A leucine sat on the face of a target helix, with two alanines and a valine close by and lysines on either side of that greasy patch. It belonged to a DUF1318 domain-containing protein from Gammaproteobacteria, the target for an 85-residue helical minibinder. Every structure and outcome below was computed, and none was tested by experiment.

Target sequence: MKASKLLVTFTALSMAFSAWALSLDSAKNQGLVGETASGYLAAVSSNAQVQALIDDVNAKRKAKYQQLAKKNGISLSQVEALAGKKAIEKTAKGHYVKVNGSWVKK

Starting design: EEDDEDDKIEEAFEELLELAEKAGDESIEEAMDLFRDVAKKHLDDDLTDIFVDFFERKISGMKDDKDGYVDFEAVAEFFKDILDI

In silico complex, binder last:
Amino acid sequence: MKASKLLVTFTALSMAFSAWALSLDSAKNQGLVGETASGYLAAVSSNAQVQALIDDVNAKRKAKYQQLAKKNGISLSQVEALAGKKAIEKTAKGHYVKVNGSWVKK
Amino acid sequence: EEDDEDDKIEEAFEELLELAEKAGDESIEEAMDLFRDVAKKHLDDDLTDIFVDFFERKISGMKDDKDGYVDFEAVAEFFKDILDI
């Protein structure tokens, strides 16, 4: 069926651009992603949609961390470490954080 | 609940800003010793290093220079940036 292959193609594009693409809040609520001490998200349970979310969020975070480091005359690693510490502290109950290489639910 | 990192940052910022203002009356070296003590009182080692490094840079041109002023706008933006991370 010709239409079913087109629907698969549009579904893949929809995952990249759709209004119902996985949000960060939803991914955290589902236990799919969590915060790490590096200041970046990691996958608790990975699939293509989860990894696309992580890549997008982490790229935006890195750009922001770089700008803050340059603006304030501190190192990128200092900003990343601070961001990670705050992200873990502010992680809501029931969401995951990575501690010493292991996922821990807050 | 542990929201105290931002609270600690706010407390440290307020005390460090007060010391920065008074540092205009004393040597910068004396003020920086007090800055480190205040930062350590509120913050862990990593955050203390960040705050001390930032304030050292901003204060080094204040007391002994021809203009001798604190860049309070830069300090306020640093504080906002640190809280908004």

That leucine was target Leu82, and in the starting model binder Leu47, Ile50, Ile82 and Ile85 gathered around it. Acidic binder residues paired with the target's lysines: Asp6 with Lys86 and Lys90, Asp44 with Lys85, and Glu77 and Asp81 with Lys71. Each variant was made from the best design so far, called the working design, and compared with it.

With E5I, the binder's predicted hold on the target tightened. Binder Glu5, in helix 1, had rested against target Lys85 and made a backbone hydrogen bond to target Glu89, but it also put two negative charges close together. Ile5 gave up that bond and lay against target Lys85, Lys86, Glu89 and Lys90. The gain probably came from relieving the repulsion and covering the carbon-rich stems of those charged side chains. E5I entered the working design.

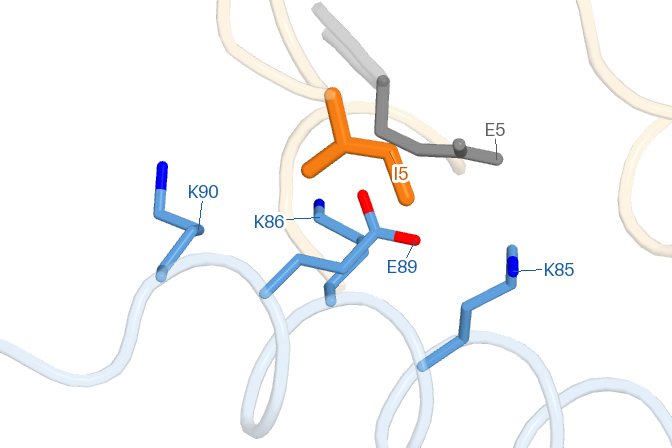
The E5I replacement beside target Lys85, Lys86, Glu89 and Lys90, with the old side chain gray, the new one orange and target residues blue. Here and below, any dashes link polar atoms that lie close in one sampled model; the text follows the consensus of the predictions, so the two can differ.

The F78R variant was predicted to bind the target far worse. Binder Phe78, in helix 4, had leaned on target Asn72 and Ile74. With arginine there, the binder could not be placed reliably, so no new contacts could be read. A flexible, charged side chain was plausibly a poor substitute for a nonpolar ring next to an isoleucine. Phe78 stayed.

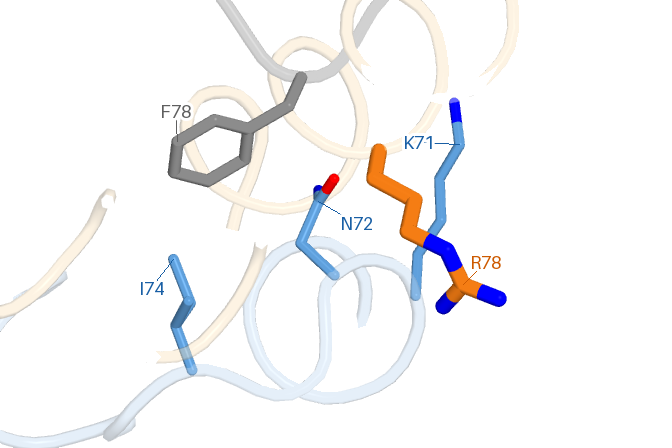
F78R, overlaid on the earlier design's pose, with target Lys71, Asn72 and Ile74.

The computed outcome of E77K was a loss of binding. Binder Glu77, also in helix 4, had formed a salt bridge with target Lys71, whereas Lys77 found no lasting partner. Reversing the charge removed an attraction and brought a positive group toward a lysine-rich surface, which likely explained the loss. The replacement was dropped.

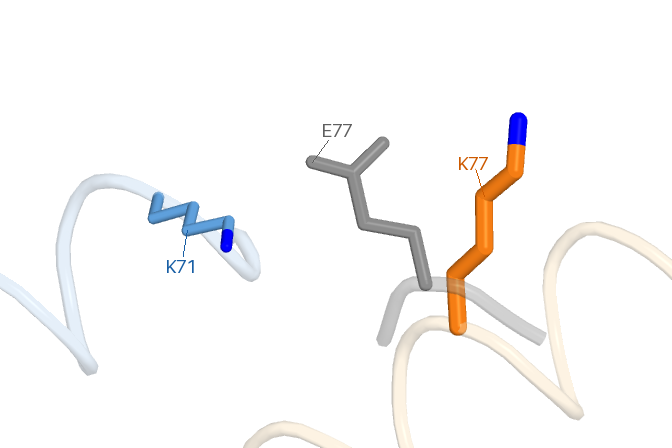
E77K shown with target Lys71.

When D84Q was introduced into the working design, predicted binding was left essentially unchanged. At this position, the end of binder helix 4, aspartate and glutamine both made a backbone hydrogen bond to target Lys64. A main-chain contact would be expected to depend little on the side chain. The working design kept Asp84.

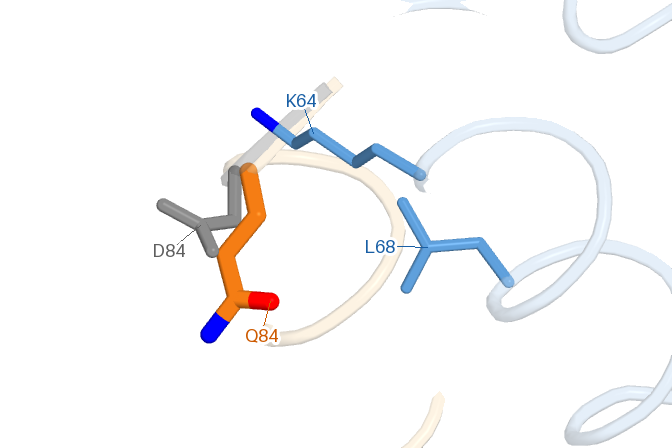
D84Q shown with target Lys64 and Leu68.

With L47E, F51V and D64K together, all in helix 3, the modelled hold loosened sharply. Binder Leu47 had touched target Lys85 and binder Phe51 had touched target Leu82, while binder Asp64 had no stable contact. The variant gave no trustworthy arrangement of the complex. Altering two nonpolar contacts at once might have undermined this face of the helix, but no single replacement could be blamed, and none was kept.

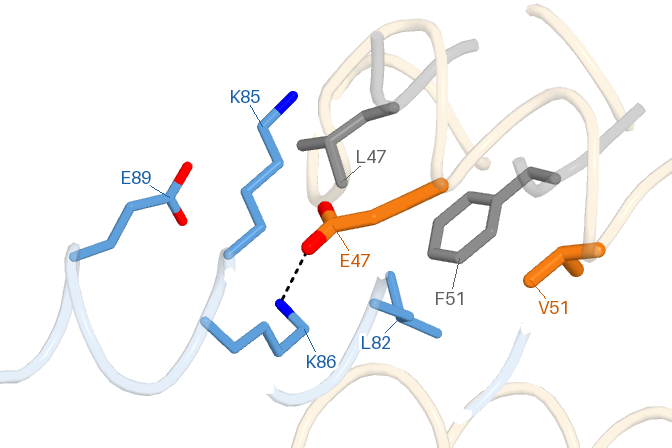
L47E and F51V near target Leu82, Lys85, Lys86 and Glu89.

As for the F78T variant, it bound the target worse in the prediction. Binder Thr78 still met target Asn72 and added a hydrogen bond to it, but it no longer reached target Ile74 as the phenylalanine had. The salt bridge from binder Glu77 to target Lys71 also disappeared. Together with the arginine result, this suggested that a large nonpolar surface was worth more here than a polar group. Phe78 again stayed.

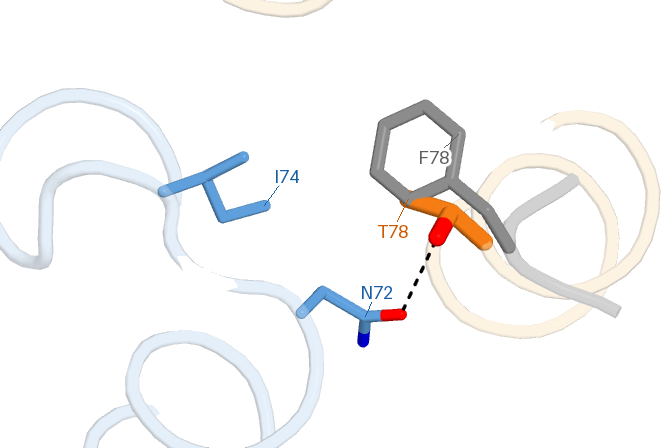
F78T beside target Asn72 and Ile74.

The predicted outcome of F51Y, K58E and F78Y was a large loss of binding. Binder Phe51 had lain against target Leu82 and binder Phe78 against target Asn72 and Ile74, while binder Lys58 only grazed target Lys71 and Asn72. No dependable pose emerged for the variant. Hydroxyl groups can be costly to bury in nonpolar contacts, but their effect could not be separated from that of the charge reversal. All three were discarded.

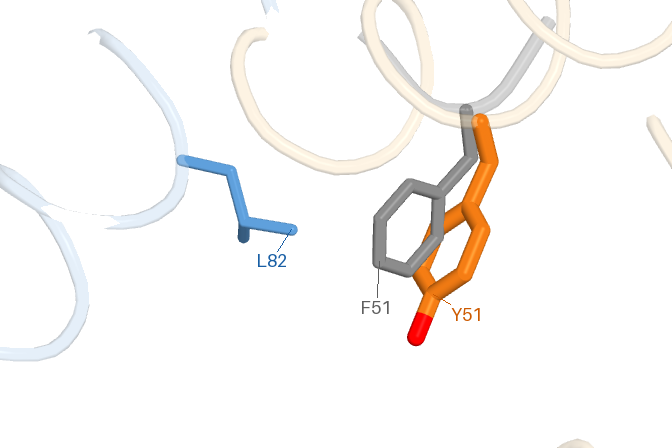
F51Y, overlaid on the earlier design's pose, with target Leu82.

When I5Y was introduced, modelled binding weakened. Binder Tyr5 retained the isoleucine's contacts with target Lys86, Glu89 and Lys90 but lost the one with Lys85. That target lysine also switched its salt bridge from binder Asp44 to Asp46. The bulky ring seemed to fit among these long side chains less well than a compact aliphatic group, and Ile5 was retained.

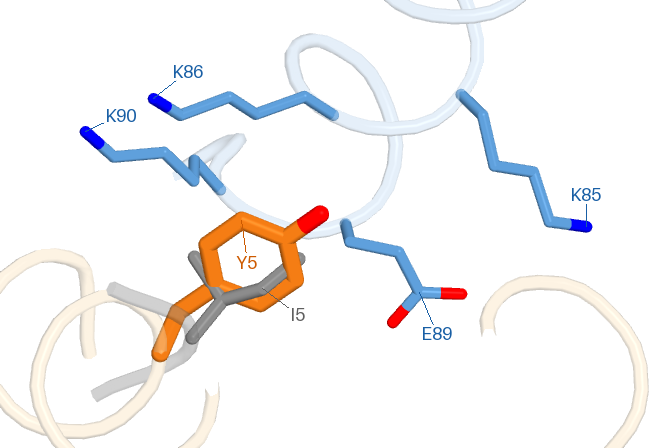
I5Y, with the old binder overlaid on the new pose, among target Lys85, Lys86, Glu89 and Lys90.

With F54M and A76R, the predicted hold tightened. In helix 3, binder Phe54 had contacted target Ile74, Gln78, Val79 and Leu82, whereas Met54 contacted only Gln78 and Leu82. Binder position 76, in helix 4, had no persistent contact before or after. Elsewhere, binder Ile9, Lys58 and Ile82 settled against target Lys86, Asn72 and Leu82, respectively. A flexible methionine may have let its neighbours seat better, although an indirect effect of Arg76 could not be excluded. Both replacements were carried forward.

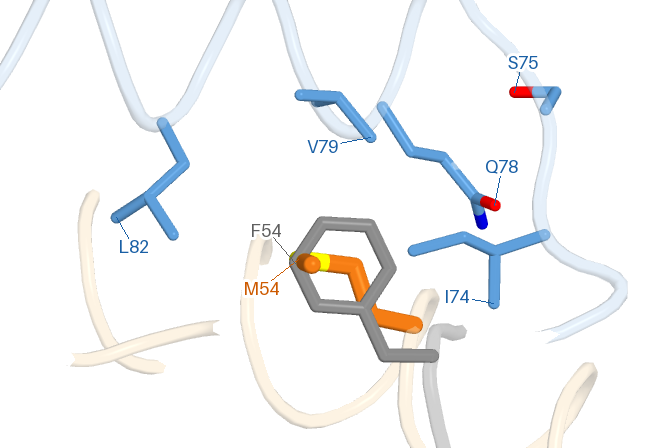
F54M with target Ile74, Ser75, Gln78, Val79 and Leu82.

The variant carrying F51V alone was predicted to bind better. Binder Phe51 had pressed against target Leu82, which the smaller Val51 hardly reached, and binder Ile9 lost its contact with target Lys86. The contacts did not explain the gain, though reduced crowding around the target leucine was one possibility. The earlier loss with L47E, F51V and D64K therefore probably reflected the other two replacements or the different background. Val51 joined the working design.

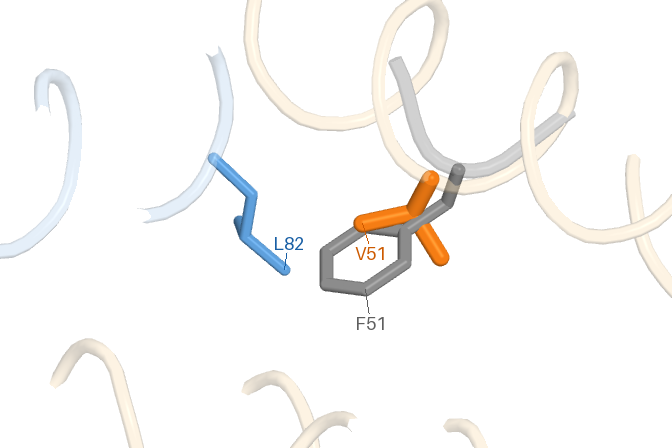
F51V beside target Leu82.

The computed outcome of D4T, I50L and I82L was a gain in binding. Binder Leu50, in helix 3, kept the isoleucine's contacts with target Ala81, Leu82 and Lys85 and extended to Gln78. In helix 4, the binder's new Leu82 preserved both the packing against target Leu82 and the backbone hydrogen bond to target Lys86. Binder Thr4, in the opening loop, brushed target Glu89, where Asp4 had made no regular contact.

Nearby, binder Ile9 reached target Leu82, binder Met54 reached target Ile74, and binder Ile5 gained a backbone hydrogen bond to target Glu89. Binder Asp44 lost both its salt bridge to target Lys85 and its unfavourable closeness to Glu89. A better fit over the nonpolar patch was a reasonable inference, but the credit belonged to the set, and all three were kept.

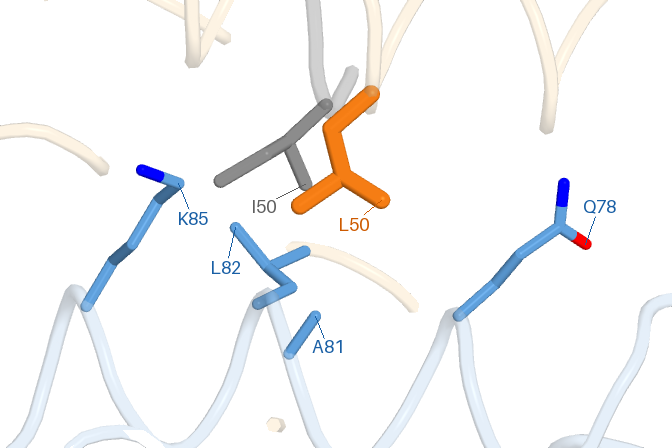
I50L with target Gln78, Ala81, Leu82 and Lys85.

When A39L and R57D were introduced, predicted binding was greatly weakened. Binder Arg57, in helix 3, had lain against target Ile74, while the shorter Asp57 hydrogen-bonded to target Gln78 instead. Binder Met54 also lost touch with target Ile74 and Val79. Uncovering these nonpolar residues may have cost more than the new bond returned. Binder position 39, in helix 2, did not engage the target in either form, but a larger residue there could have disturbed the fold. Neither replacement was kept.

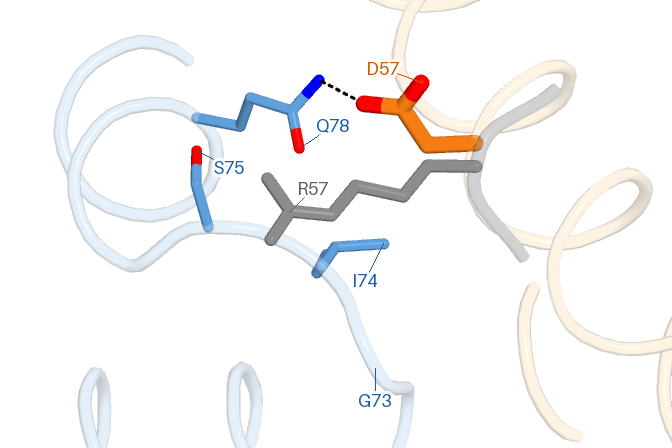
R57D with target Gly73, Ile74, Ser75 and Gln78.

With L47Y, L50I and L83E, the modelled hold loosened greatly. Binder Leu47 had only skimmed target Leu82 and Lys85, whereas Tyr47 spread over Leu82, Lys85, Lys86 and Glu89 and formed hydrogen bonds there. However, binder Ile50 lost target Gln78 and Lys85, binder Ile5 lost target Lys85 and its bond to Glu89, and binder Ile9 left target Leu82. Binder Glu83 kept the backbone hydrogen bond that Leu83 had made to target Lys86. The tyrosine may have won its contacts at the expense of helix 1, though its effect was not isolated. The variant was set aside.

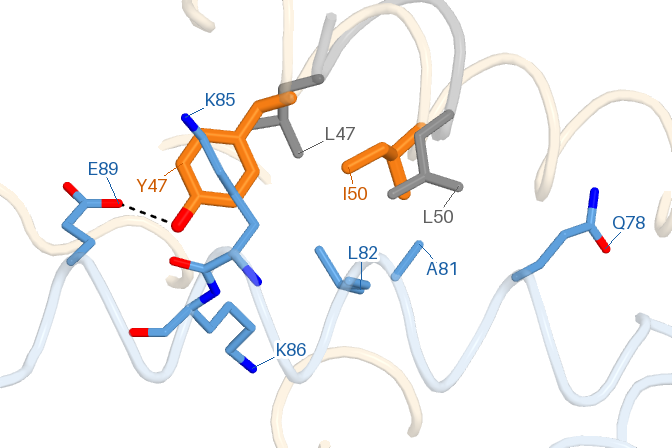
L50I and L47Y with target Gln78, Ala81, Leu82, Lys85, Lys86 and Glu89.

The G61H and A74D variant was expected to bind about as well as the working design. Neither original residue had a consistent target contact. Binder His61, in helix 3, now touched target Asn72 and Gly73, while binder Asp74, in helix 4, remained unengaged. Extra contact at this edge of the site appeared to add little, and the pair was not adopted.

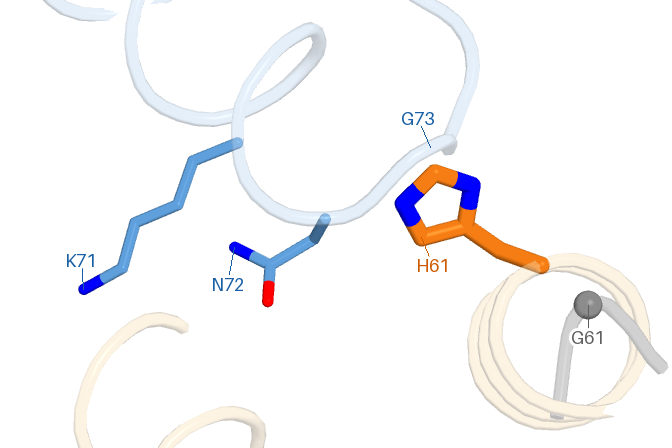
G61H near target Lys71, Asn72 and Gly73.

The outcome of D6N with G61H was no real change in predicted binding. Binder Asp6, in helix 1, had formed salt bridges with target Lys86 and Lys90, and the neutral Asn6 made only a hydrogen bond to Lys86. Binder His61, unlike the glycine, met target Gly73 and hydrogen-bonded to its backbone. Either both effects were small or they offset each other. Asp6 and Gly61 remained.

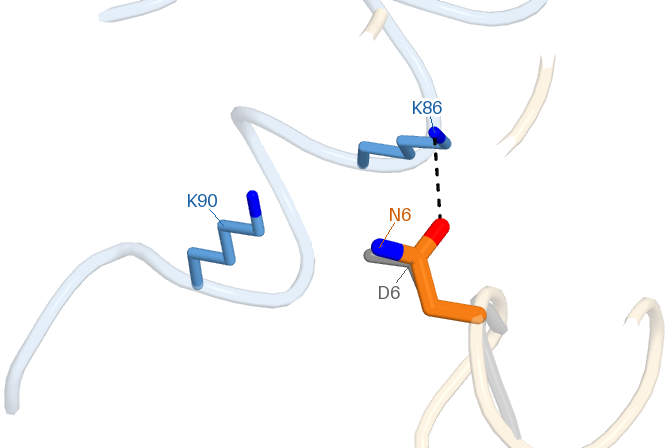
D6N with target Lys86 and Lys90.

When K58E and L82V were introduced, computed binding fell steeply. Binder Lys58, in helix 3, had packed against and hydrogen-bonded to target Asn72, which Glu58 scarcely reached. Binder Val82 kept the backbone hydrogen bond to target Lys86 but lost contact with target Leu82, as did binder Ile9. Valine was probably too short, and glutamate a poorer partner at this spot. Both variants containing K58E had fared badly, but neither tested it alone. The pair was rejected.

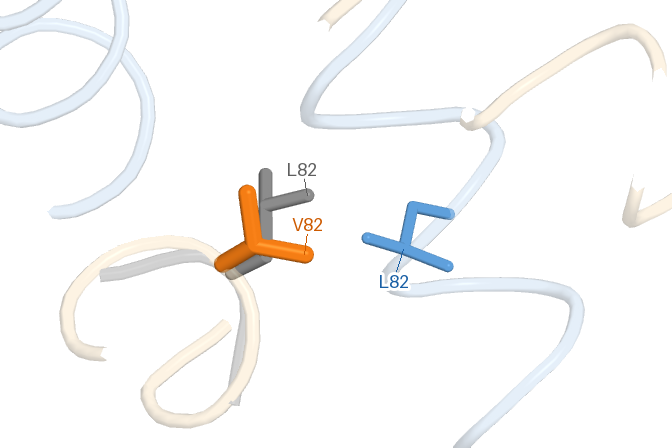
The binder's L82V replacement beside target Leu82.

With K8R, the predicted hold was essentially unchanged. Binder Lys8, in helix 1, had no settled partner on the target, and Arg8 formed a salt bridge with target Glu89. Ion pairs at the rim of an interface compete with water, which might explain why this one brought no clear benefit. Lys8 was kept.

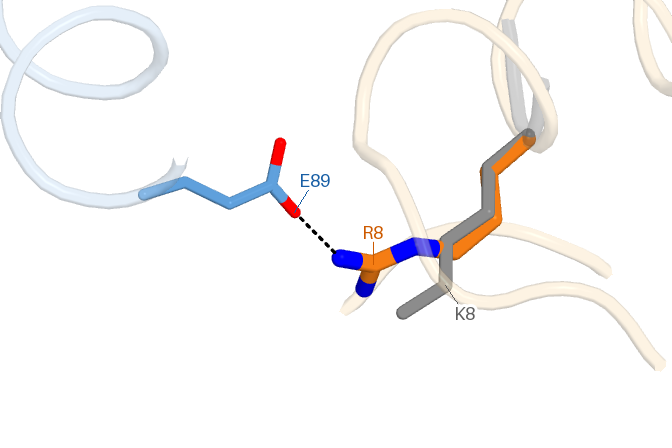
K8R shown with target Glu89.

The best design overall carried D4T, E5I, I50L, F51V, F54M, A76R and I82L, and it was predicted to bind far better than the starting design, with a confidently modelled interface.

Final design: EEDTIDDKIEEAFEELLELAEKAGDESIEEAMDLFRDVAKKHLDDDLTDLVVDMFERKISGMKDDKDGYVDFEAVREFFKDLLDI

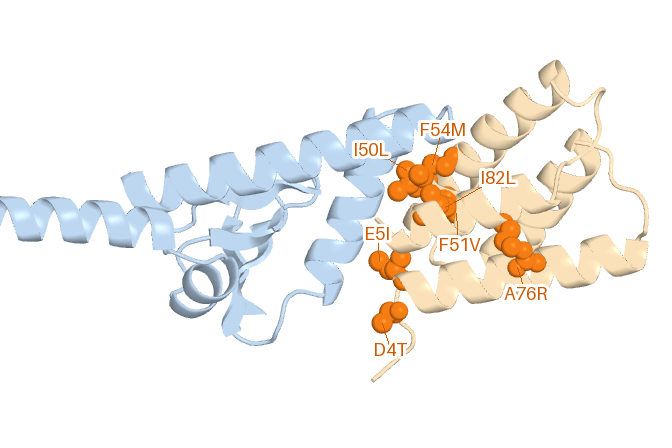
The whole final complex, with the target pale blue, the binder pale orange and the side chains that differ from the start as orange spheres.

Taken together, the predictions favored a close-fitting aliphatic cover over target Leu82 and its neighbours, supplied by binder Ile9, Leu50, Met54, Leu82 and Ile85. Beside this cover, valine was preferred to phenylalanine at binder position 51. At position 5, isoleucine did better than glutamate or tyrosine against the stems of target Lys85, Lys86 and Glu89. Around target Asn72 and Ile74, the favored design had phenylalanine at binder position 78 and the long side chains of Arg57 and Lys58. The preferences at positions 50, 54, 57, 58 and 82 came only from combined replacements and were less certain.

At the rim, the predictions favored an acid at binder position 77, facing target Lys71 alongside binder Asp81. Binder Asp6 paired with target Lys86 and Lys90, although asparagine was tolerated there in the company of G61H, and the backbone of binder residues 82 to 84 held target Lys86 and Lys64. The predictions argued against a positive charge at binder position 77 and against a polar or charged residue at 78. More tentatively, they disfavored acids at 57 and 58, a shorter side chain at 82, and glutamate or tyrosine at 47. New peripheral contacts from positions 8 and 61 brought no clear predicted gain.